Nanobody substitutions against a cupin from Acidobacteriota

The surface covered by the nanobody lay across several β-strands of the target, a cupin from Acidobacteriota, and extended onto neighboring loops and a short helix. It mixed nonpolar side chains with polar and charged ones, many of them acidic. All structures and binding outcomes here were computed, not measured.

Target sequence: MKHIKLIKDPIHDRNADDAKDKTVEQLYDGTFRRLVEVRLRNNAVLARHHADVPITVYCISGKGVFAAGSELDEFQELRPGTLLTLEAGIEHEVVADPEVHILVTKFKAN

Starting nanobody sequence: QVKLEESGGGSVQTGGSLRLTCAASGRTISNYLVGWFRQAPGKEREFVSGITPSGSPFGYADSVKGRFTISRDNAKNTVDLQMNSLKPEDTAIYYCAARPFGSTSRGNPPEWYWGQGTQVTVSS

Backbone model:
């Protein structure tokens, strides 16, 4: 009977494993969307891949590069407040410089 | 103004190695994104790889991944491309390019500053 699903302060969760250079955490998985939090440290890379669904990426903190396209020749700086969108099937990677923290929303088709 | 000069090009046999160097002058490029591009005869210029100010490589083209390594030395104001296991398909003019990173909050992205290019020829 609740319409709102609260994900309590996922950005403030400082208990993430600081020893790992890459942390990928699912925050929410619903019928039409999935929320994923990614933390990259020490110049780590979220390696080239594609999602089968459209995505948005929001940079919570840090700095990095979002590279996209079949030749990875489109680049966007990731800074706090950067918001971008990417169509399904487009190859991309994320590179920290030296740390970046992003929220990814994946938009499911039913 | 940033000036970029590529060096290290030349001719090599298949399977050989070359190391390209991009030397910057006029300004330090320690806060710049730096990339290597290449253009084979009759083809469009393609991105090979880039590197962030803190030394994170990005955007390796599939055709070079695992064989090429980009690196930077901010003290020398240089960026290198180590090319191993070279193939005839790697034959191209290789260009270094740089643009500012992290200093712009809004507006048009900065334009790339380009070097003159260096020829790499890989014979079978």
């Amino acid at each position: 009977m609740k319409h709102i699903k609260l994900i309590k302060d996922p950005i403030h969760d400082r208990n993430a494993d600081d020893a790992k250079d890459k942390t990928v955490e699912q925050l929410y998985d619903g019928t039409f969307r999935r929320l994923v939090e990614v933390r990259l440290r020490n110049n780590a890379v979220l390696a080239r891949h594609h999602a089968d669904v459209p995505i948005t990426v929001y940079c919570i903190s840090g700095k990095g590069v979002f590279a996209a396209g079949s030749e990875l020749d489109e680049f966007q700086e990731l800074r706090p407040g950067t918001l971008l969108t990417l169509e399904a099937g487009i190859e991309h990677e994320v590179v920290a410089d030296p740390e970046v923290h992003i929220l990814v929303t994946k938009f499911k088709a039913n | 103004q940033v000036k970029l000069e590529e060096s290290g090009g030349g001719s090599v046999q298949t399977g050989g190695s070359l190391r390209l160097t991009c030397a910057a002058s006029g300004r330090t490029i320690s806060n710049y994104l730096v990339g290597w591009f290449r253009q084979a005869p009759g083809k469009e210029r393609e991105f090979v790889s880039g590197i962030t100010p803190s030394g994170s490589p990005f955007g390796y083209a599939d055709s070079v991944k695992g064989r090429f390594t980009i690196s930077r030395d901010n003290a020398k104001n240089t960026v290198d491309l180590q090319m191993n296991s070279l193939k005839p398909e790697d034959t191209a003019i290789y260009y270094c390019a740089a643009r500012p990173f992290g200093s712009t909050s809004r507006g048009n992205p900065p334009e790339w500053y380009w070097g003159q290019g260096t020829q790499v020829t890989v014979s079978s």

Residues are numbered sequentially along each chain, without an antibody numbering scheme. Each candidate was made from and compared with the parent, the best design up to that point.

With Ser56→Met in CDR2, the first candidate likely ranked below the parent as a binder. Ser56 had hydrogen-bonded to the target's Asn43 and the backbone of its Ala96. Methionine has no hydroxyl to make those bonds and needs more room, either of which could have mattered. The model could not place this candidate reliably on the target, and the starting design remained the parent.

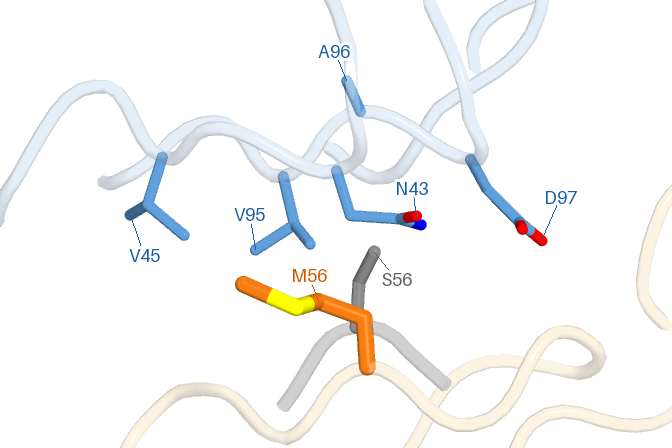
Ser56→Met beside target Asn43 and Ala96, with the old side chain in gray, the new one in orange and target residues in blue. Here and below, any dashes link polar atoms that lie close in one sampled model; the description keeps to bonds found in a majority of the models.

Phe58→Ile in CDR2 was evaluated together with Gly102→Trp and Ser105→His in CDR3, and the predicted effect on binding was unfavorable. Phe58 had rested against the target's Val65, Phe75 and Val95. The backbone of Gly102 had hydrogen-bonded to target Glu77 and Arg79, while Ser105 had no consistent partner. No dependable complex emerged, and the loss could not be assigned to any one substitution. None was kept.

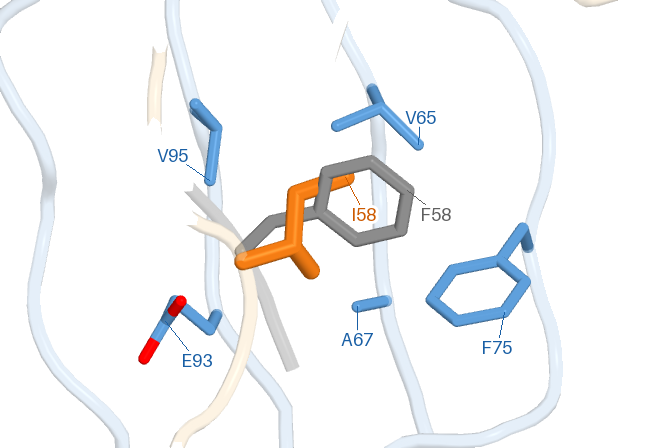
Phe58→Ile with target Val65, Phe75 and Val95.

Per the model, combining Ser56→Gly, Phe101→Met and Ser103→Arg probably boosted affinity. Gly56 gave up the serine's hydrogen bonds and only grazed the target's Asn43 and Val95. Met101 kept the phenylalanine's packing against target Val65 and Glu77, but not against Lys63 and Asp97. Where Ser103 had brushed target Arg79, the longer Arg103 hydrogen-bonded to Gln76.

The binder's Thr52, Ser54 and Phe58 also gained packing against target Val95, Pro98 and Ala67, respectively. CDR2 may have settled more closely, although no single substitution could be credited. All three were carried forward in the new parent.

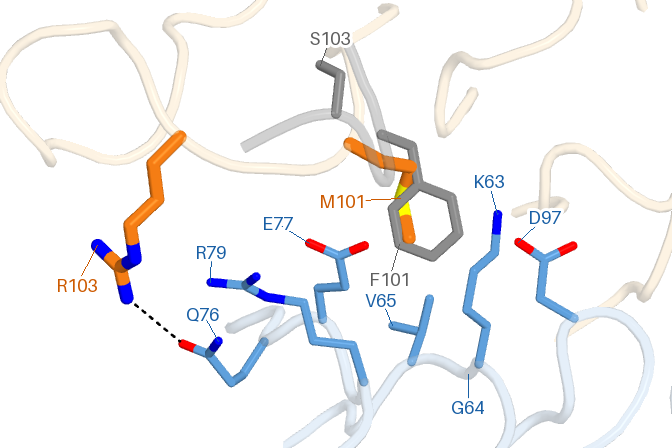
Phe101→Met and Ser103→Arg with target Val65, Gln76, Glu77 and Arg79.

With Leu33→Gly in CDR1, the binder plausibly bound much worse. Leu33 had lain against the ring of the target's Phe75, and the candidate had no well-defined position on the target. Removing the side chain presumably left a gap in that nonpolar contact and may also have loosened the loop. Leucine was retained.

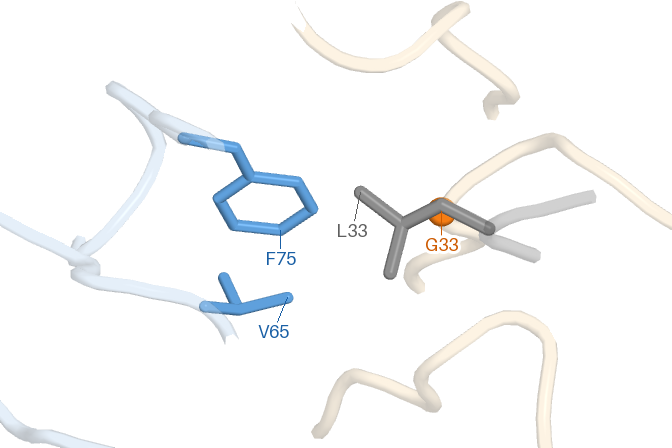
Leu33→Gly with target Val65 and Phe75.

With Ser54→Thr, Gly55→Arg and Gly59→Asp, all in CDR2, the binder was expected to bind far less avidly. Ser54 had hydrogen-bonded to the target's Asn43 and Asp97 and nestled against Pro98. Gly55 had lightly touched target Asn43, and the backbone of Gly59 had bonded to Glu93. Added bulk in the loop or an acid near that glutamate could have been responsible, but the changes were not separated and the modelled complex was uncertain. The parent stood.

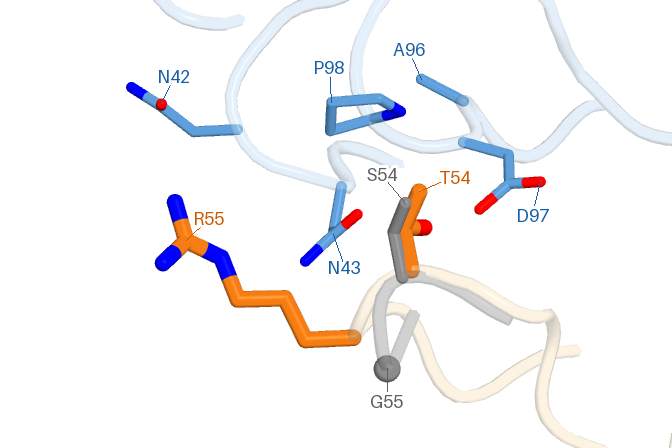
Ser54→Thr and Gly55→Arg, laid onto the earlier design's pose, with target Asn43, Asp97 and Pro98.

Predicted binding after Phe58→Gly, Gly102→Arg and Trp112→Tyr was much weaker. In the parent, Phe58 had covered the target's Val65, Ala67, Phe75 and Val95, Trp112 had also met Phe75, and the backbone of Gly102 had bonded to Glu77. Losing the ring at binder position 58 was one reasonable suspect, though the other changes could have contributed. The model found no convincing arrangement, and the set was dropped.

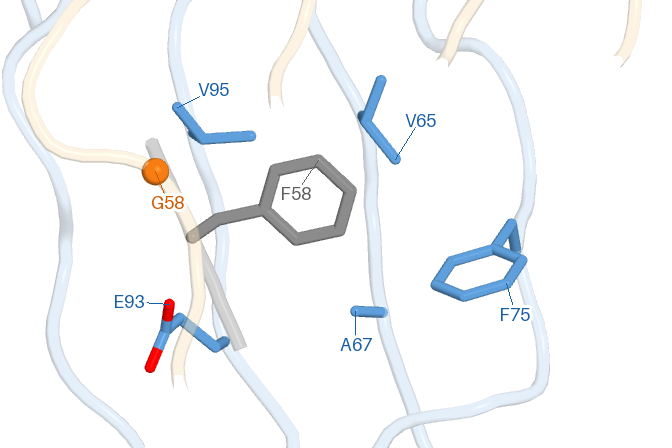
Phe58→Gly, laid onto the earlier design's pose, with target Val65, Ala67, Phe75 and Val95.

Carrying Asn31→Tyr, Ser54→Lys and Gly56→Met, the next candidate likely ranked far below the parent. Asn31 in CDR1 had made no lasting contact. The other substitutions put long side chains into the CDR2 turn, where Ser54 had bonded to the target's Asn43 and Asp97 and Gly56 had skimmed Asn43 and Val95. Lysine could in principle pair with aspartate, but no reliable complex formed in the model. Crowding was a possible cause, and none of the three was kept.

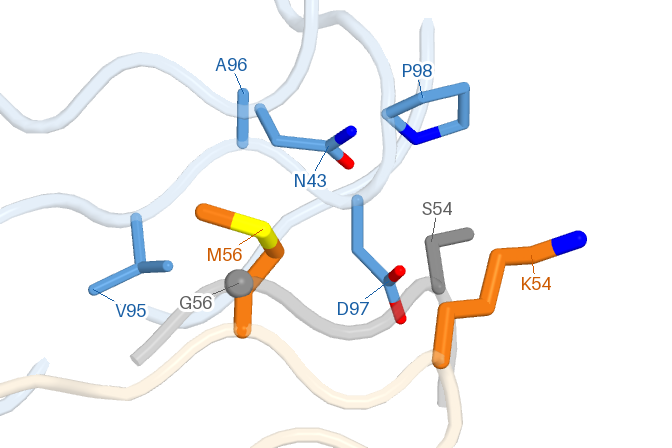
Ser54→Lys and Gly56→Met with target Asn43, Val95, Asp97 and Pro98.

Ser54→Gly was evaluated alone, and the computed verdict on binding was unfavorable. Glycine preserved the backbone hydrogen bond to the target's Asp97. It lost the side-chain bond to that residue, the backbone bond to Asn43 and the packing against Asp97 and Pro98. Smallness alone thus seemed insufficient here: the serine hydroxyl apparently helped hold the turn against the carboxylate. Serine stayed.

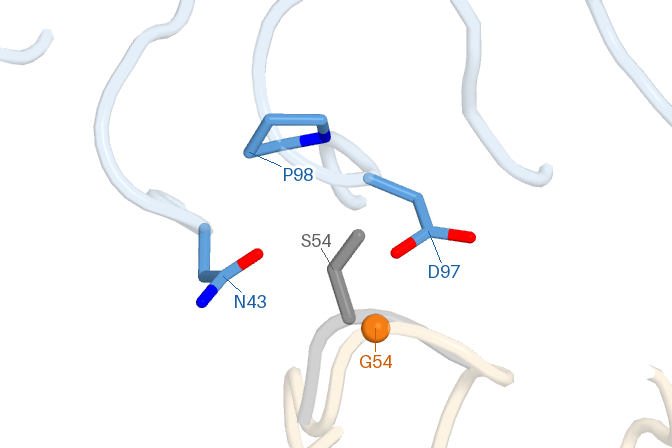
Ser54→Gly with target Asn43, Asp97 and Pro98.

According to the model, Trp112→Leu in CDR3 probably raised affinity. Tryptophan had leaned on the target's Phe75, whereas leucine lay against Leu72 and Asp73 in the short helix. The binder's Leu33 and framework Phe37 also came into contact with target Leu72, and framework Phe47 reached Ser70, although Phe58 lost its contact with Val65. The smaller side chain seemed to let the target's leucine enter a nonpolar pocket on the binder. This candidate became the parent.

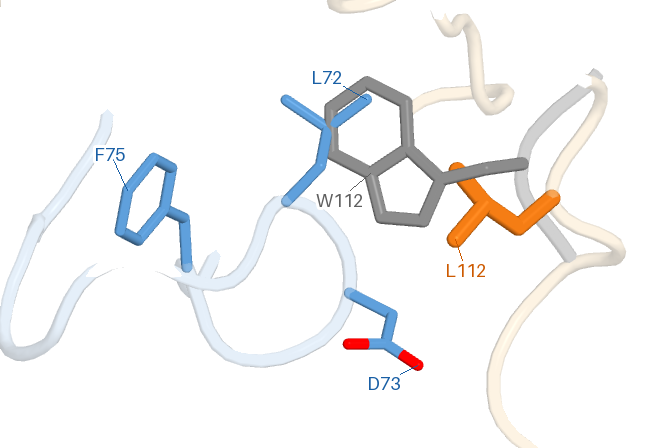
Trp112→Leu with target Leu72, Asp73 and Phe75.

With Pro109→Lys in CDR3, the binder plausibly bound the target better. Proline had made no regular contact, but lysine lay along the target's Asp73 and Glu74 and formed salt bridges with both. A long, positively charged side chain appeared well suited to this acidic face of the helix. The binder's Pro110 also gained packing against target Asp73, as did Leu33 against Val65. Lys109 was carried forward.

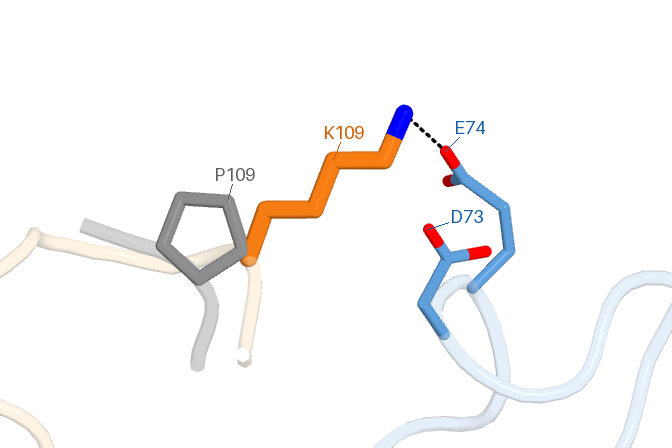
Pro109→Lys with target Asp73 and Glu74.

With Pro53→Gln in CDR2, the binder may well have bound far less avidly. Proline had sat against the target's Asp97. Glutamine instead hydrogen-bonded to target Lys63 and, through its backbone, to Asp97, while the binder's Ser54 lost its backbone bond to Asn43. The new polar contacts apparently did not make up for proline's fit and the rigidity it lent the turn. The parent was unchanged.

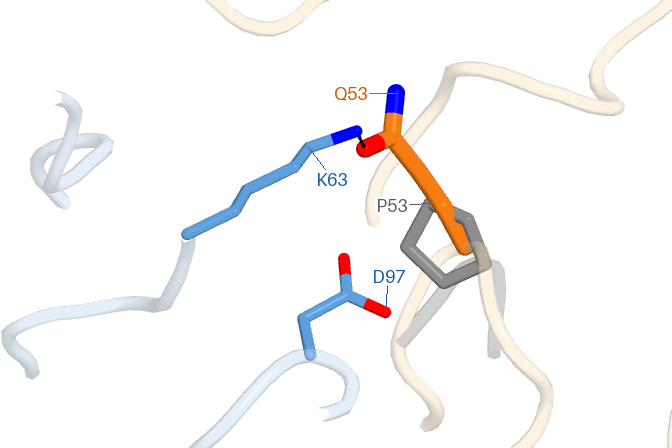
Pro53→Gln with target Lys63 and Asp97.

Computed binding after Gly55→Met was much weaker. Gly55 had only just reached the target's Asn43, yet with methionine the model could not settle on a complex. Glycine may have been needed for the backbone angles it permits or for the little space it occupies, which would also fit the earlier candidate containing Arg55. Glycine was retained.

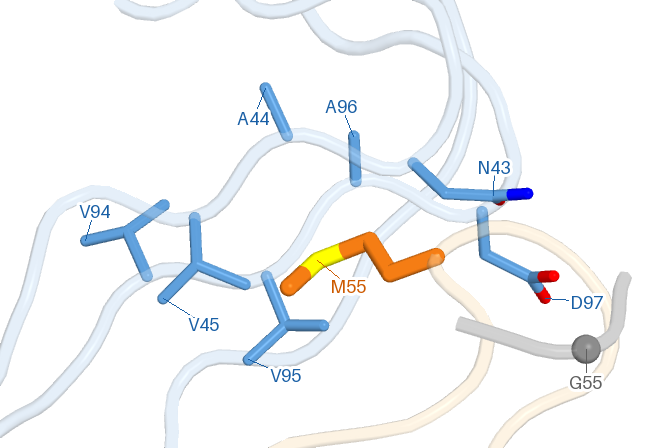
Gly55→Met, laid onto the earlier design's pose, with target Asn43, Ala96 and Asp97.

With Ala98→Trp at the start of CDR3, the binder likely ranked far below the parent. Alanine and tryptophan both made only glancing contact with the target's Leu72, so the contacts did not explain the drop. The large ring may have been hard to accommodate within the binder itself. It was not adopted.

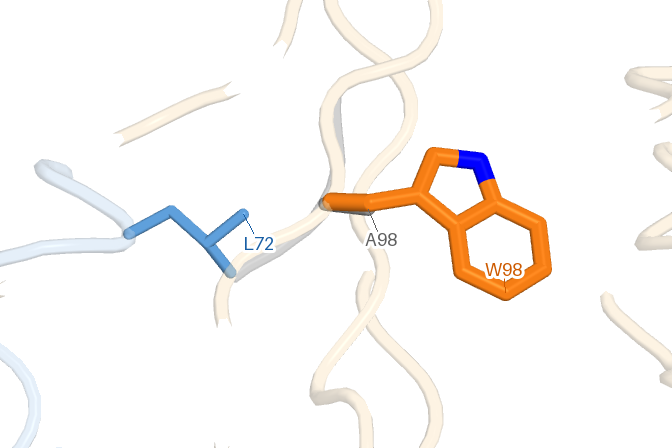
Ala98→Trp with target Leu72.

The neighboring Ala97→Pro was evaluated next, and its predicted effect on binding was unfavorable. Proline pressed against the target's Leu72, which alanine had merely grazed. However, the binder's Leu33 lost contact with target Val65, and Ser54 traded its backbone bond to Asn43 for a side-chain one. Proline may have strained the base of CDR3 enough to outweigh the local gain. Alanine stayed.

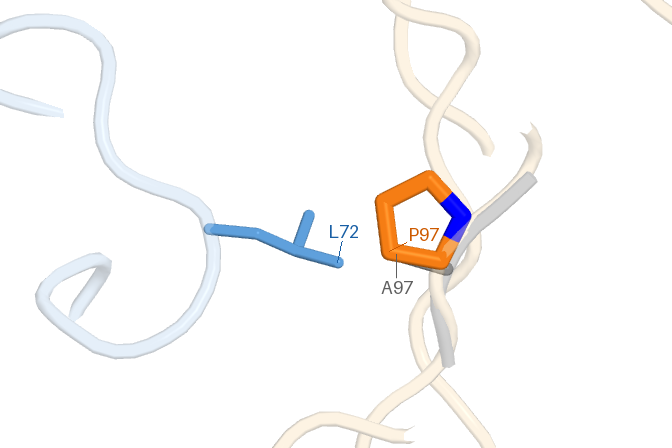
Ala97→Pro with target Leu72.

Per the model, Gly56→Leu probably lowered affinity sharply. Glycine had scarcely met the target's Asn43, while leucine made full contact with both Asn43 and Asp97. In exchange, the binder's Thr52 and Pro53 lost their packing against target Asp97, and Leu33 lost Val65. The added bulk seemed to push the rest of the turn out of place, and the substitution was discarded.

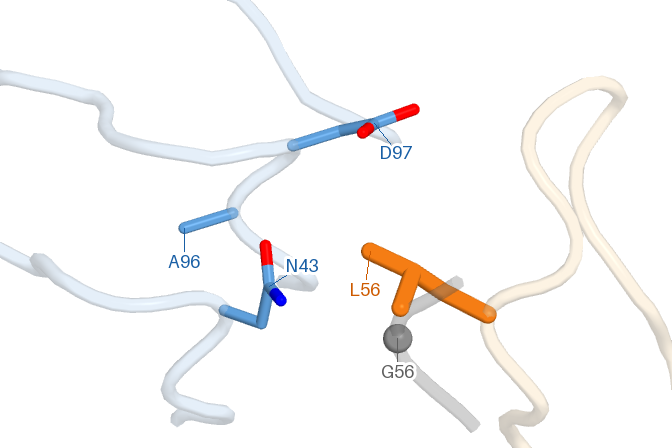
Gly56→Leu with target Asn43 and Asp97.

With Leu112→Gln, the binder plausibly bound much worse. Glutamine still touched the target's Leu72 but no longer Asp73. The binder's Lys109 also lost its salt bridge to target Glu74, and Pro110 its contact with Asp73. A polar amide was presumably a poor partner for the target's leucine, unsettling the adjacent part of CDR3. Given the earlier tryptophan, the position seemed to call for both moderate size and nonpolar character. Leucine was kept.

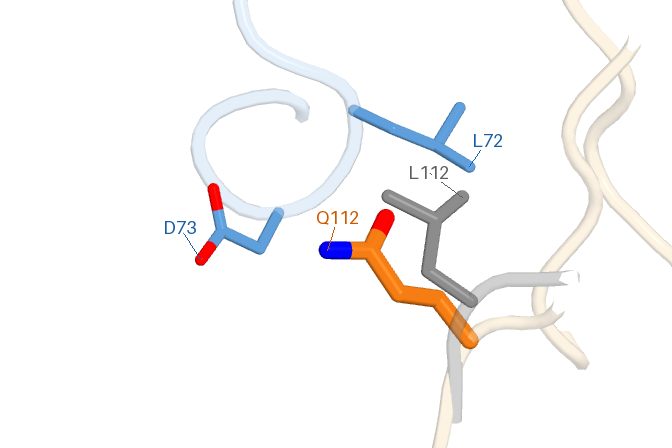
Leu112→Gln with target Leu72 and Asp73.

With Leu33→Ile, the binder was predicted to bind far less avidly. Isoleucine maintained leucine's contacts with the target's Val65 and Leu72 but missed Phe75. The binder's Thr52 gained packing against target Val95 and Ser54 a hydrogen bond to Asn43, apparently without compensating. Isoleucine branches closer to the backbone, so this result and the glycine one both suggested that reaching target Phe75 mattered. The parent stood.

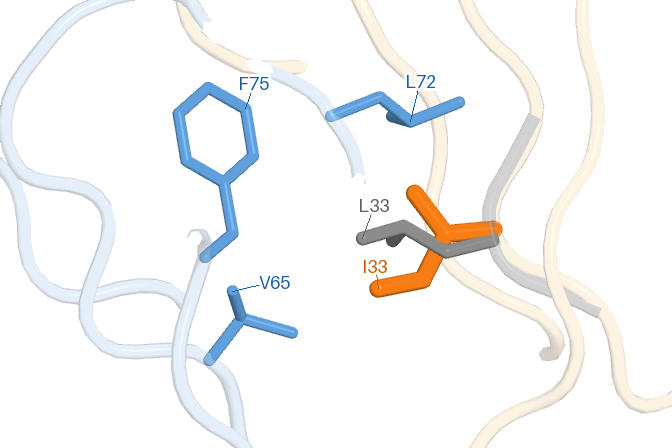
Leu33→Ile with target Val65, Leu72 and Phe75.

Modelled binding after Gly56→His, Met101→Asp and Pro110→Arg was much weaker. These binder positions had faced the target's Asn43, Glu77 and Asp73, respectively, with only light contact at the first. Histidine could have crowded the turn, aspartate could have been repelled by the glutamate, and replacing proline could have reshaped CDR3. With no trustworthy complex and the changes made together, the cause stayed unresolved. None was retained.

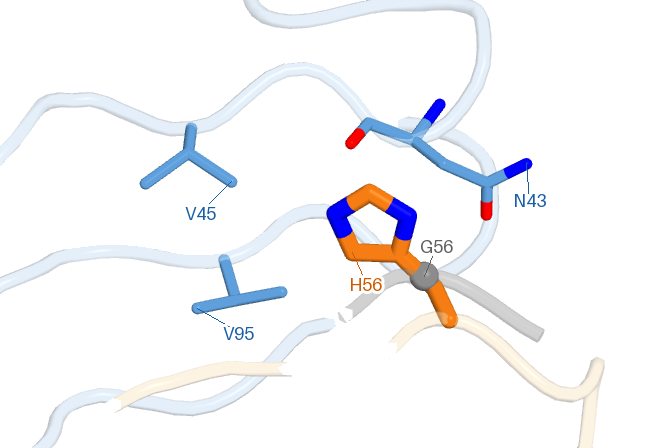
Gly56→His with target Asn43, Val45 and Val95.

With Gly56→Arg, the binder likely ranked far below the parent. Arginine lay against the target's Asn43 more fully than glycine had, but formed no salt bridge with Asp97. The binder's Pro53 and Ser54 both lost packing against that aspartate, and Ser54 lost its backbone bond to Asn43. As with leucine, a large side chain appeared to cost its neighbors more than it gained. Gly56 remained.

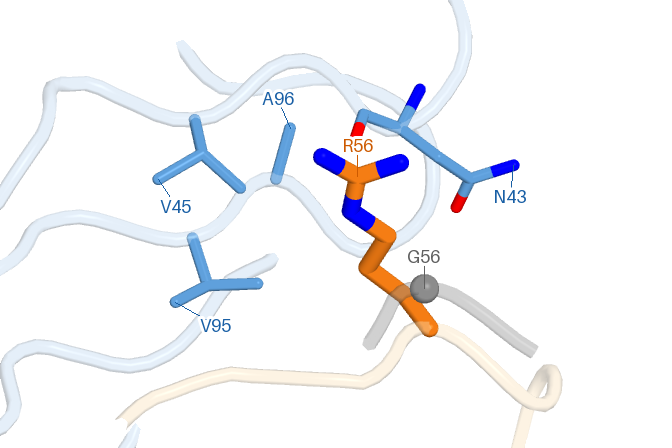
Gly56→Arg with target Asn43, Val45, Val95 and Ala96.

The best design overall carried Ser56→Gly, Phe101→Met, Ser103→Arg, Pro109→Lys and Trp112→Leu. Its predicted binding was far better than that of the starting nanobody, and its interface was modelled with confidence.

Final nanobody sequence: QVKLEESGGGSVQTGGSLRLTCAASGRTISNYLVGWFRQAPGKEREFVSGITPSGGPFGYADSVKGRFTISRDNAKNTVDLQMNSLKPEDTAIYYCAARPMGRTSRGNKPELYWGQGTQVTVSS

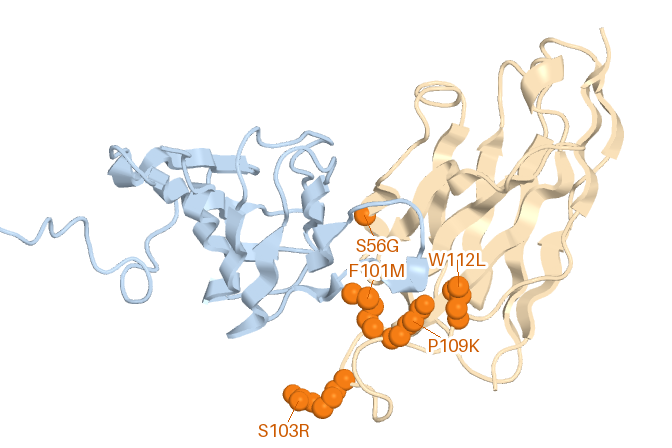
The whole final complex, with the target in pale blue, the binder in pale orange and side chains that differ from the start as orange spheres.

The predictions favored a close nonpolar fit around the target's Leu72 and Phe75. Binder Leu33 reached both, along with Val65, while Phe37 and Leu112 met Leu72, and Phe47 and Phe58 met Phe75. Leucine was preferred to glycine or isoleucine at position 33, and to tryptophan or glutamine at 112. Next to this patch, the target's Asp73 and Glu74 favored a positive partner, supplied by binder Lys109.

At the target's Asn43, Asp97 and Pro98, the predictions favored a compact CDR2 turn: hydrogen bonds from Thr52 and Ser54, proline at 53 and glycines at 55 and 56. The backbones of binder Gly59 and Gly102 bonded to target Glu93 and Glu77. The individual worth of binder Phe58, Met101 and Arg103 was never isolated, and Arg103 ended near the like charge of target Arg79.

The changes to avoid, by these predictions, were bulk at binder positions 55 and 56, loss of Pro53 or the Ser54 hydroxyl, a polar residue at 112, and proline at 97 or tryptophan at 98. A new contact at the substituted position was generally not favored when it cost neighboring residues theirs.